The target was the SH3 domain-binding glutamic acid-rich-like protein of toothed whales (Odontoceti), or possibly one domain of it, and the binder was a nanobody.

Target sequence: MVIRVFIASSSGFVAIKKKQQDVVRFLEANKIEFEEVDITMSEEQRQWMYKNIPLEKKPAQGNPLPPQIFNGNRYCGDYDSFFESKESNTVFSFLGLKSQLASKAEP

Starting nanobody: QVQLVESGGGLVQSGDSLRLSCTASGRTLIGNPVGWYRQAPGKRRELVADIYSSGSTNYADSVKGRFTISRDNTKDTVYLQMNSLKPEDTAVYYCNALFLVDFKEYWGKGTQVTVSS

Numbering ran sequentially along each chain rather than following an antibody scheme. The site comprised a target loop bearing G12 and F13, the adjoining helical residues V14 to I16, I39 and T40, a helix carrying R46 and Y50, and the loop from Q61 to P66. All structures and binding outcomes described here were computed, not measured.

## Mutant 1

Y52→F in CDR2 was predicted to be beneficial. Phenylalanine kept the tyrosine's contacts with target F13, A15 and I16 and added L65, while binder E105 gained contact with F13. This nonpolar patch probably suited a ring without a hydroxyl. The mutant became the working design, the running best against which each new mutant was compared.

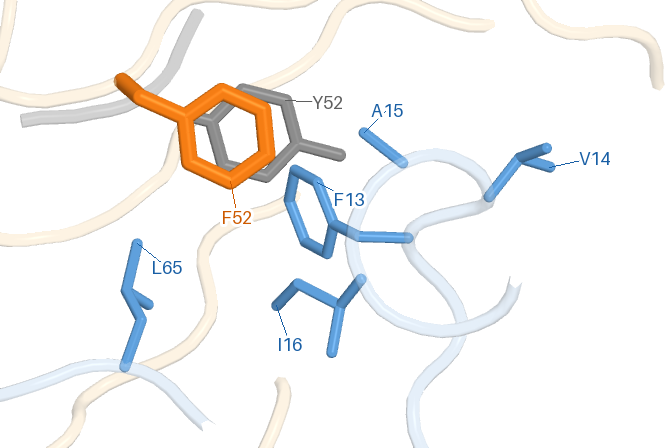
Y52→F beside target F13, V14, A15, I16 and L65, with the old side chain gray, the new one orange and target residues blue. Each close-up shows one of several predicted models, with close polar atoms joined by dashes; the text goes by what most predictions agree on, which may be fewer bonds.

## Mutant 2

G31→S in CDR1 was predicted to weaken binding. Glycine had grazed target Q61, G62 and N63, and serine reached only the first two. Binder I30 lost its packing against Q61, although E105 gained target S11. The loop may have relied on glycine's flexibility.

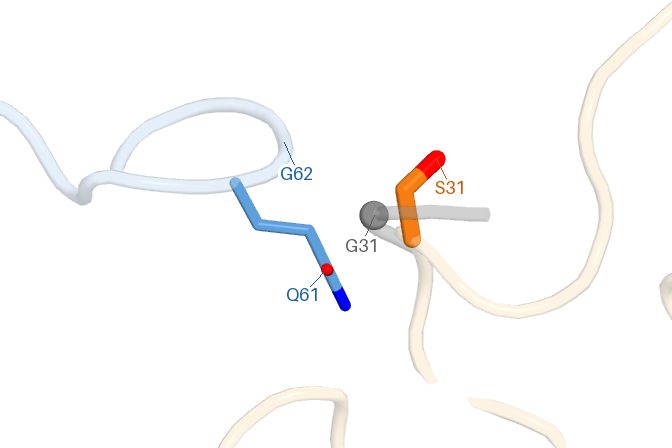
G31→S near target Q61 and G62.

## Mutant 3

With V101→F in CDR3, the modelled interface deteriorated. Both residues hydrogen-bonded to target R46 through their backbone, and the ring found no new packing. The contacts did not explain the loss.

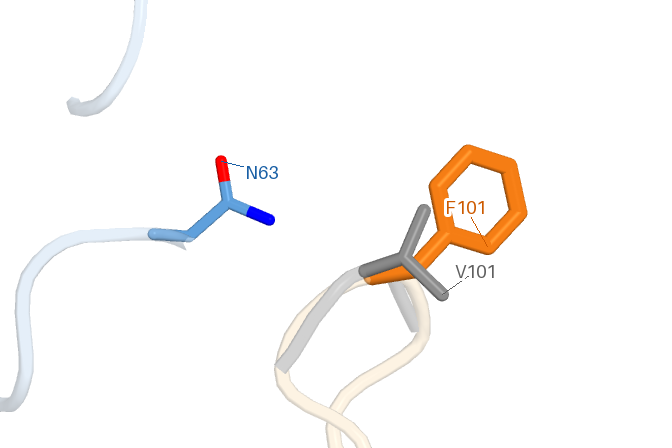
V101→F near target N63.

## Mutant 4

G31→S/P33→V gave a large predicted loss, and the nanobody could no longer be placed reliably. In CDR1, P33 had rested against target F13 and L65. Because G31→S alone had been less damaging, removing the rigid proline probably added to the harm.

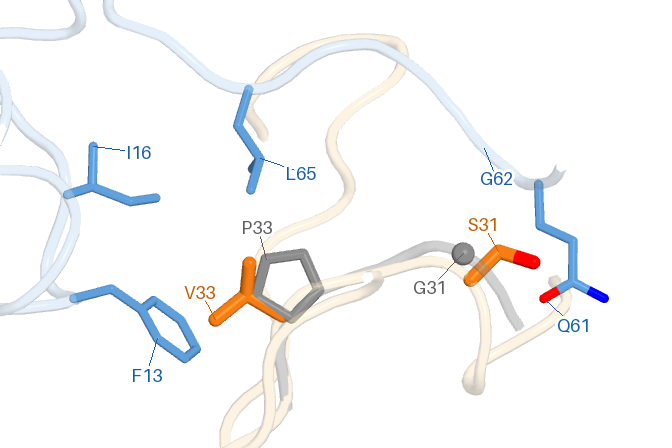
G31→S/P33→V laid onto the earlier design's pose, with target F13, I16, Q61, G62 and L65.

## Mutant 5

F52→V was predicted to be deleterious. The smaller side chain still met target A15, I16 and L65 but not F13, and binder E105 lost its contacts with G12 and F13. New hydrogen bonds, from binder D50 to the target V14 backbone and binder S56 to target K19, apparently did not compensate, nor did binder P33 reaching I16.

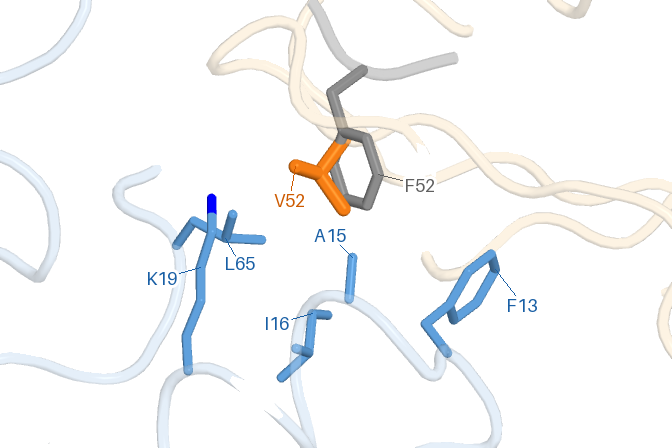
F52→V among target F13, A15, I16, K19 and L65.

## Mutant 6

The modelled interface deteriorated sharply with P33→F, leaving no dependable binding arrangement. The ring may have been too bulky for the space beside target F13 and L65. Since the valine-containing mutant had also fared poorly, proline's hold on the CDR1 backbone could have mattered as well.

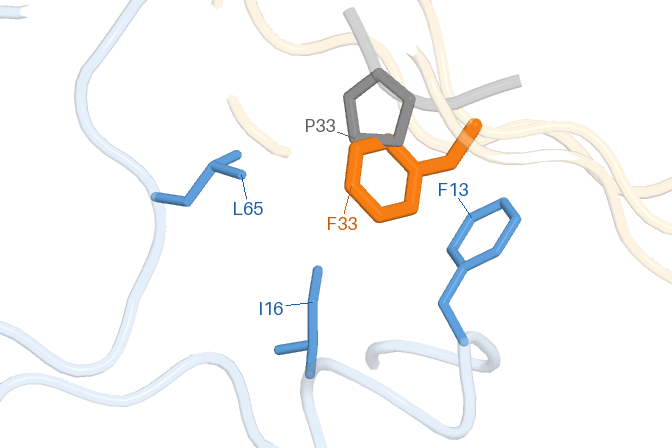
P33→F beside target F13, I16 and L65.

## Mutant 7

V101→T was predicted to be neutral and was not retained. Threonine, similar in shape to valine but polar, only brushed target R46, Q47, Y50 and N63. The backbone hydrogen bond to R46 disappeared, suggesting that it contributed little.

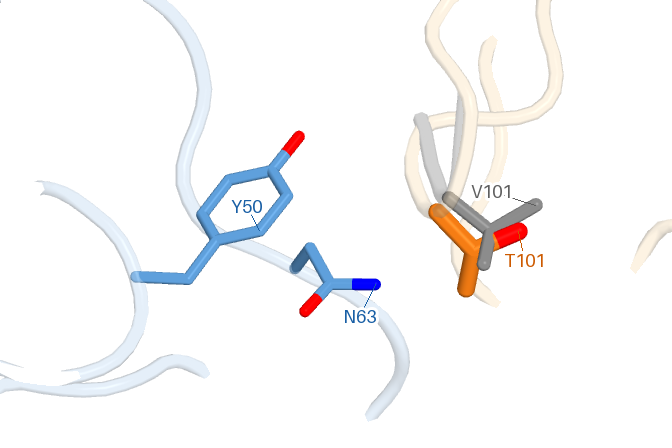
V101→T near target Y50 and N63.

## Mutant 8

V101→A/D102→Q in CDR3 was predicted to strengthen binding and became the working design. A101 kept the backbone hydrogen bond to target R46, which Q102, like the aspartate, scarcely contacted. Binder P33 lost its packing against target L65. These contacts did not account for the gain, and neither mutation could be credited separately.

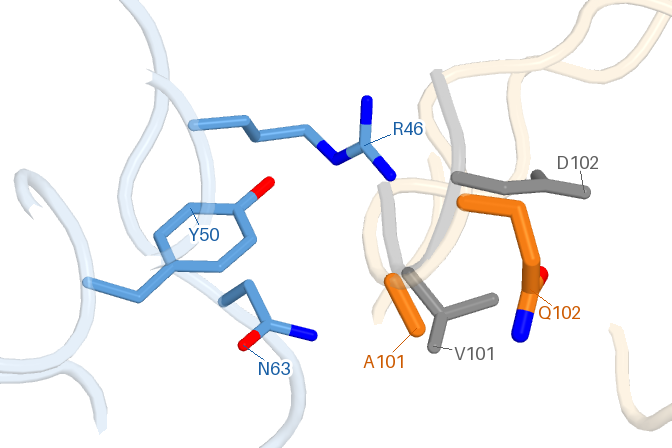
V101→A/D102→Q near target R46, Y50 and N63.

## Mutant 9

A large predicted loss followed G35→V/F52→M, with no reliable model of the complex. Binder G35 had lain just within reach of target F13, and F52 had packed against it. Valine may have crowded that ring, but this mutant could not separate the two effects.

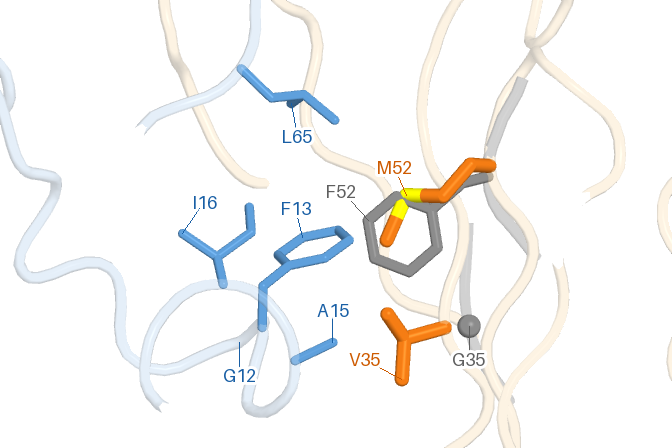
G35→V/F52→M with target G12, F13, A15, I16 and L65.

## Mutant 10

F52→M alone was predicted to weaken binding. Methionine met the same target residues, F13, A15, I16 and L65, while binder E105 lost F13 and P33 regained L65. A flexible chain probably fitted this patch less well than a flat ring. The loss was smaller than in the double mutant, implicating G35→V there.

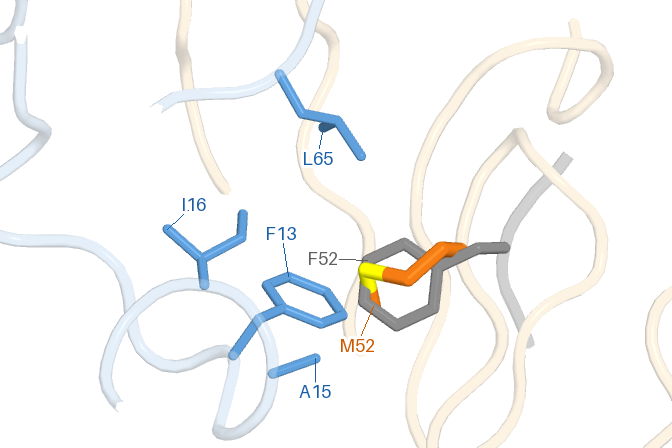
F52→M among target F13, A15, I16 and L65.

## Mutant 11

I30→F in CDR1 was predicted to be deleterious. Isoleucine made only marginal contact with target Q61 in the working design, whereas phenylalanine packed against it. A polar glutamine may have offered the ring little, but the contacts left the loss unexplained.

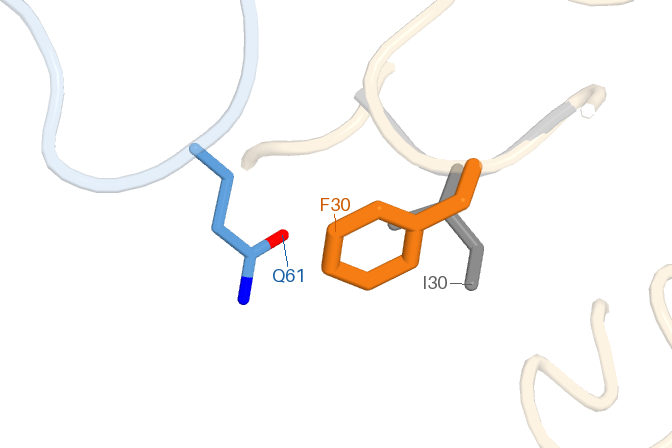
I30→F beside target Q61.

## Mutant 12

L100→E in CDR3 was predicted to weaken binding severely, and no trustworthy pose remained. Leucine had packed against target N63 and L65, with its backbone hydrogen-bonded to Y50. Placing a charged carboxylate in this partly nonpolar setting was probably costly.

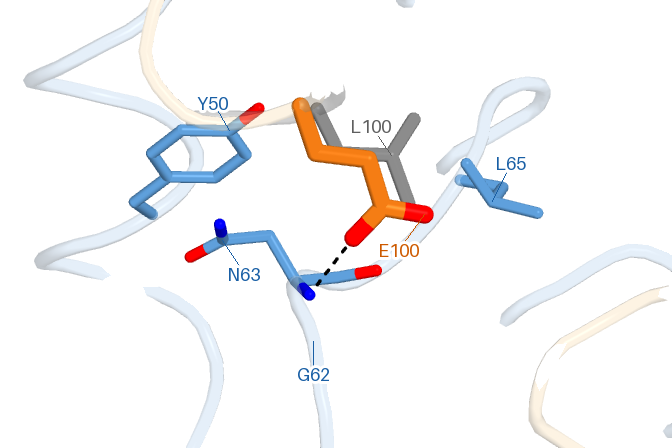
L100→E with target Y50, G62, N63 and L65.

## Mutant 13

N96→F in CDR3 brought a predicted gain and was carried into the working design. Asparagine had contacted only target F13, whereas phenylalanine covered both G12 and F13, and binder framework residue L47 now met target V14. The ring probably enclosed F13 better than the small polar amide.

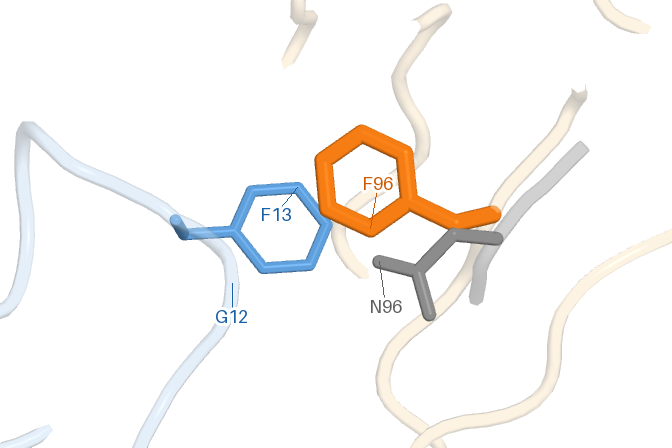
N96→F beside target G12 and F13.

## Mutant 14

L98→G/A101→L was predicted to be strongly deleterious. Glycine gave up nearly all of the packing between L98 and target F13. L101 formed the backbone hydrogen bond to target R46, which A101 no longer made in the working design, but binder L100 lost its bond to Y50. Uncovering F13 was a plausible cause, although neither mutation was tested alone.

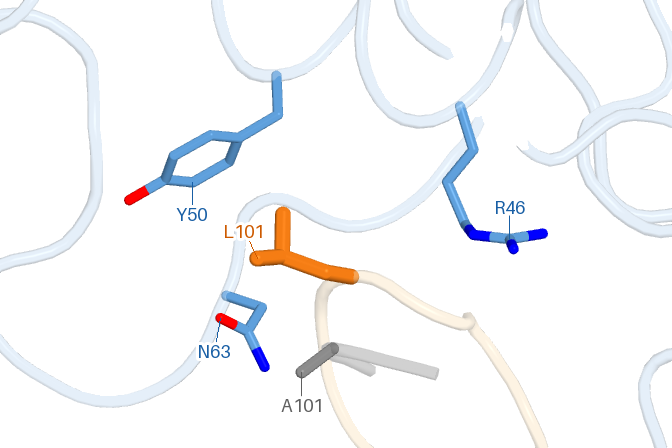
A101→L near target R46, Y50 and N63.

## Mutant 15

F96→Y left predicted binding essentially unchanged, so phenylalanine stayed. Tyrosine preserved the packing against target G12 and F13 and added a hydrogen bond to the G12 backbone, while binder L47 lost target V14. The shared ring appeared to matter more than the hydroxyl.

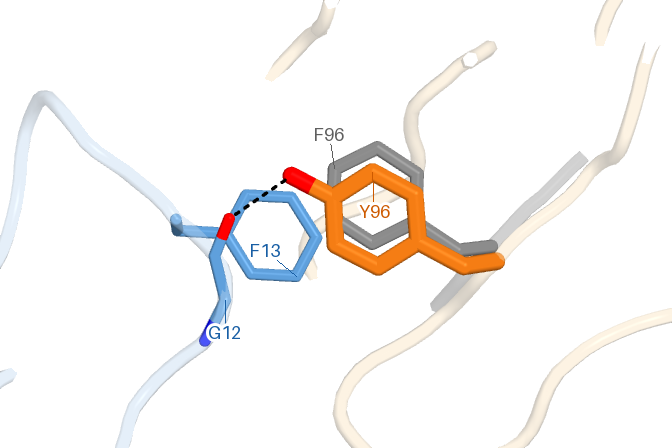
F96→Y beside target G12 and F13.

## Mutant 16

With F52→Y/A101→P, the modelled interface deteriorated markedly. Tyrosine kept all the contacts of F52 but restored a hydroxyl disfavored earlier. Proline packed against target Y50, which alanine had only skimmed, and binder L100 lost its hydrogen bond to that residue. Proline may have distorted CDR3, though its share of the loss was not isolated.

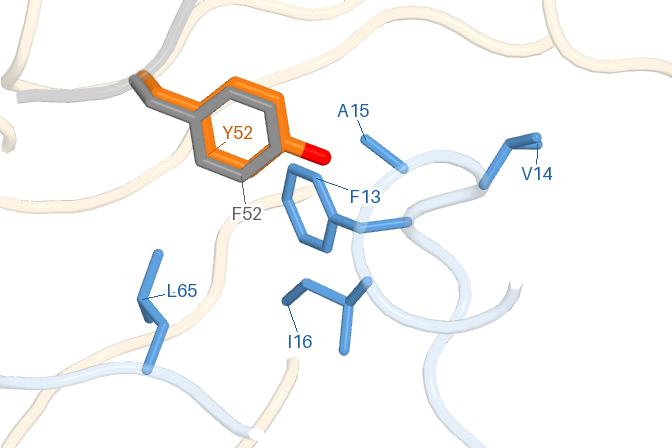
F52→Y among target F13, V14, A15, I16 and L65.

## The resulting design

The best design was mutant 13, carrying Y52→F/N96→F/V101→A/D102→Q. It was predicted to bind far better than the starting nanobody, with a confidently modelled interface.

Final sequence: QVQLVESGGGLVQSGDSLRLSCTASGRTLIGNPVGWYRQAPGKRRELVADIFSSGSTNYADSVKGRFTISRDNTKDTVYLQMNSLKPEDTAVYYCFALFLAQFKEYWGKGTQVTVSS

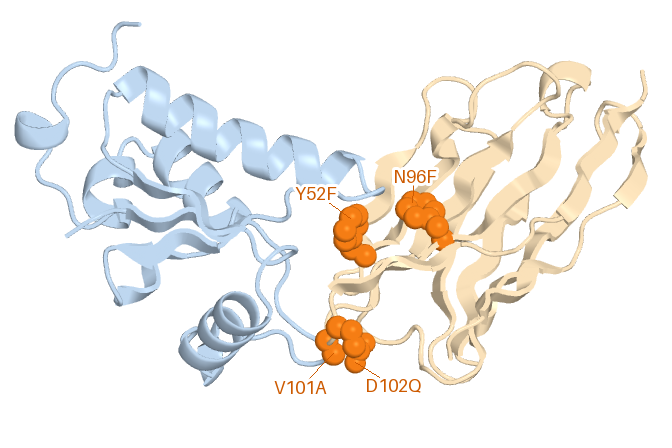
The whole final complex, with the target pale blue, the binder pale orange and side chains that differ from the start as orange spheres.

The predictions favored surrounding target F13 with nonpolar side chains: phenylalanine at binder position 52, phenylalanine or tyrosine at 96, proline at 33 and probably leucine at 98. They also favored leucine at 100, against target N63 and L65. Binder F103 packed against target A8, I39, T40, R46 and P66, and Y37 and E105 hydrogen-bonded to the target G12 backbone, but these positions were never varied.

The models favored keeping glycine at binder position 31, and probably at 35, and a small residue at 101, where alanine was paired with Q102. They argued against valine or methionine at 52, a negative charge at 100, and phenylalanine at 30, 33 or 101. Additional contacts or hydrogen bonds alone did not reliably improve predicted binding.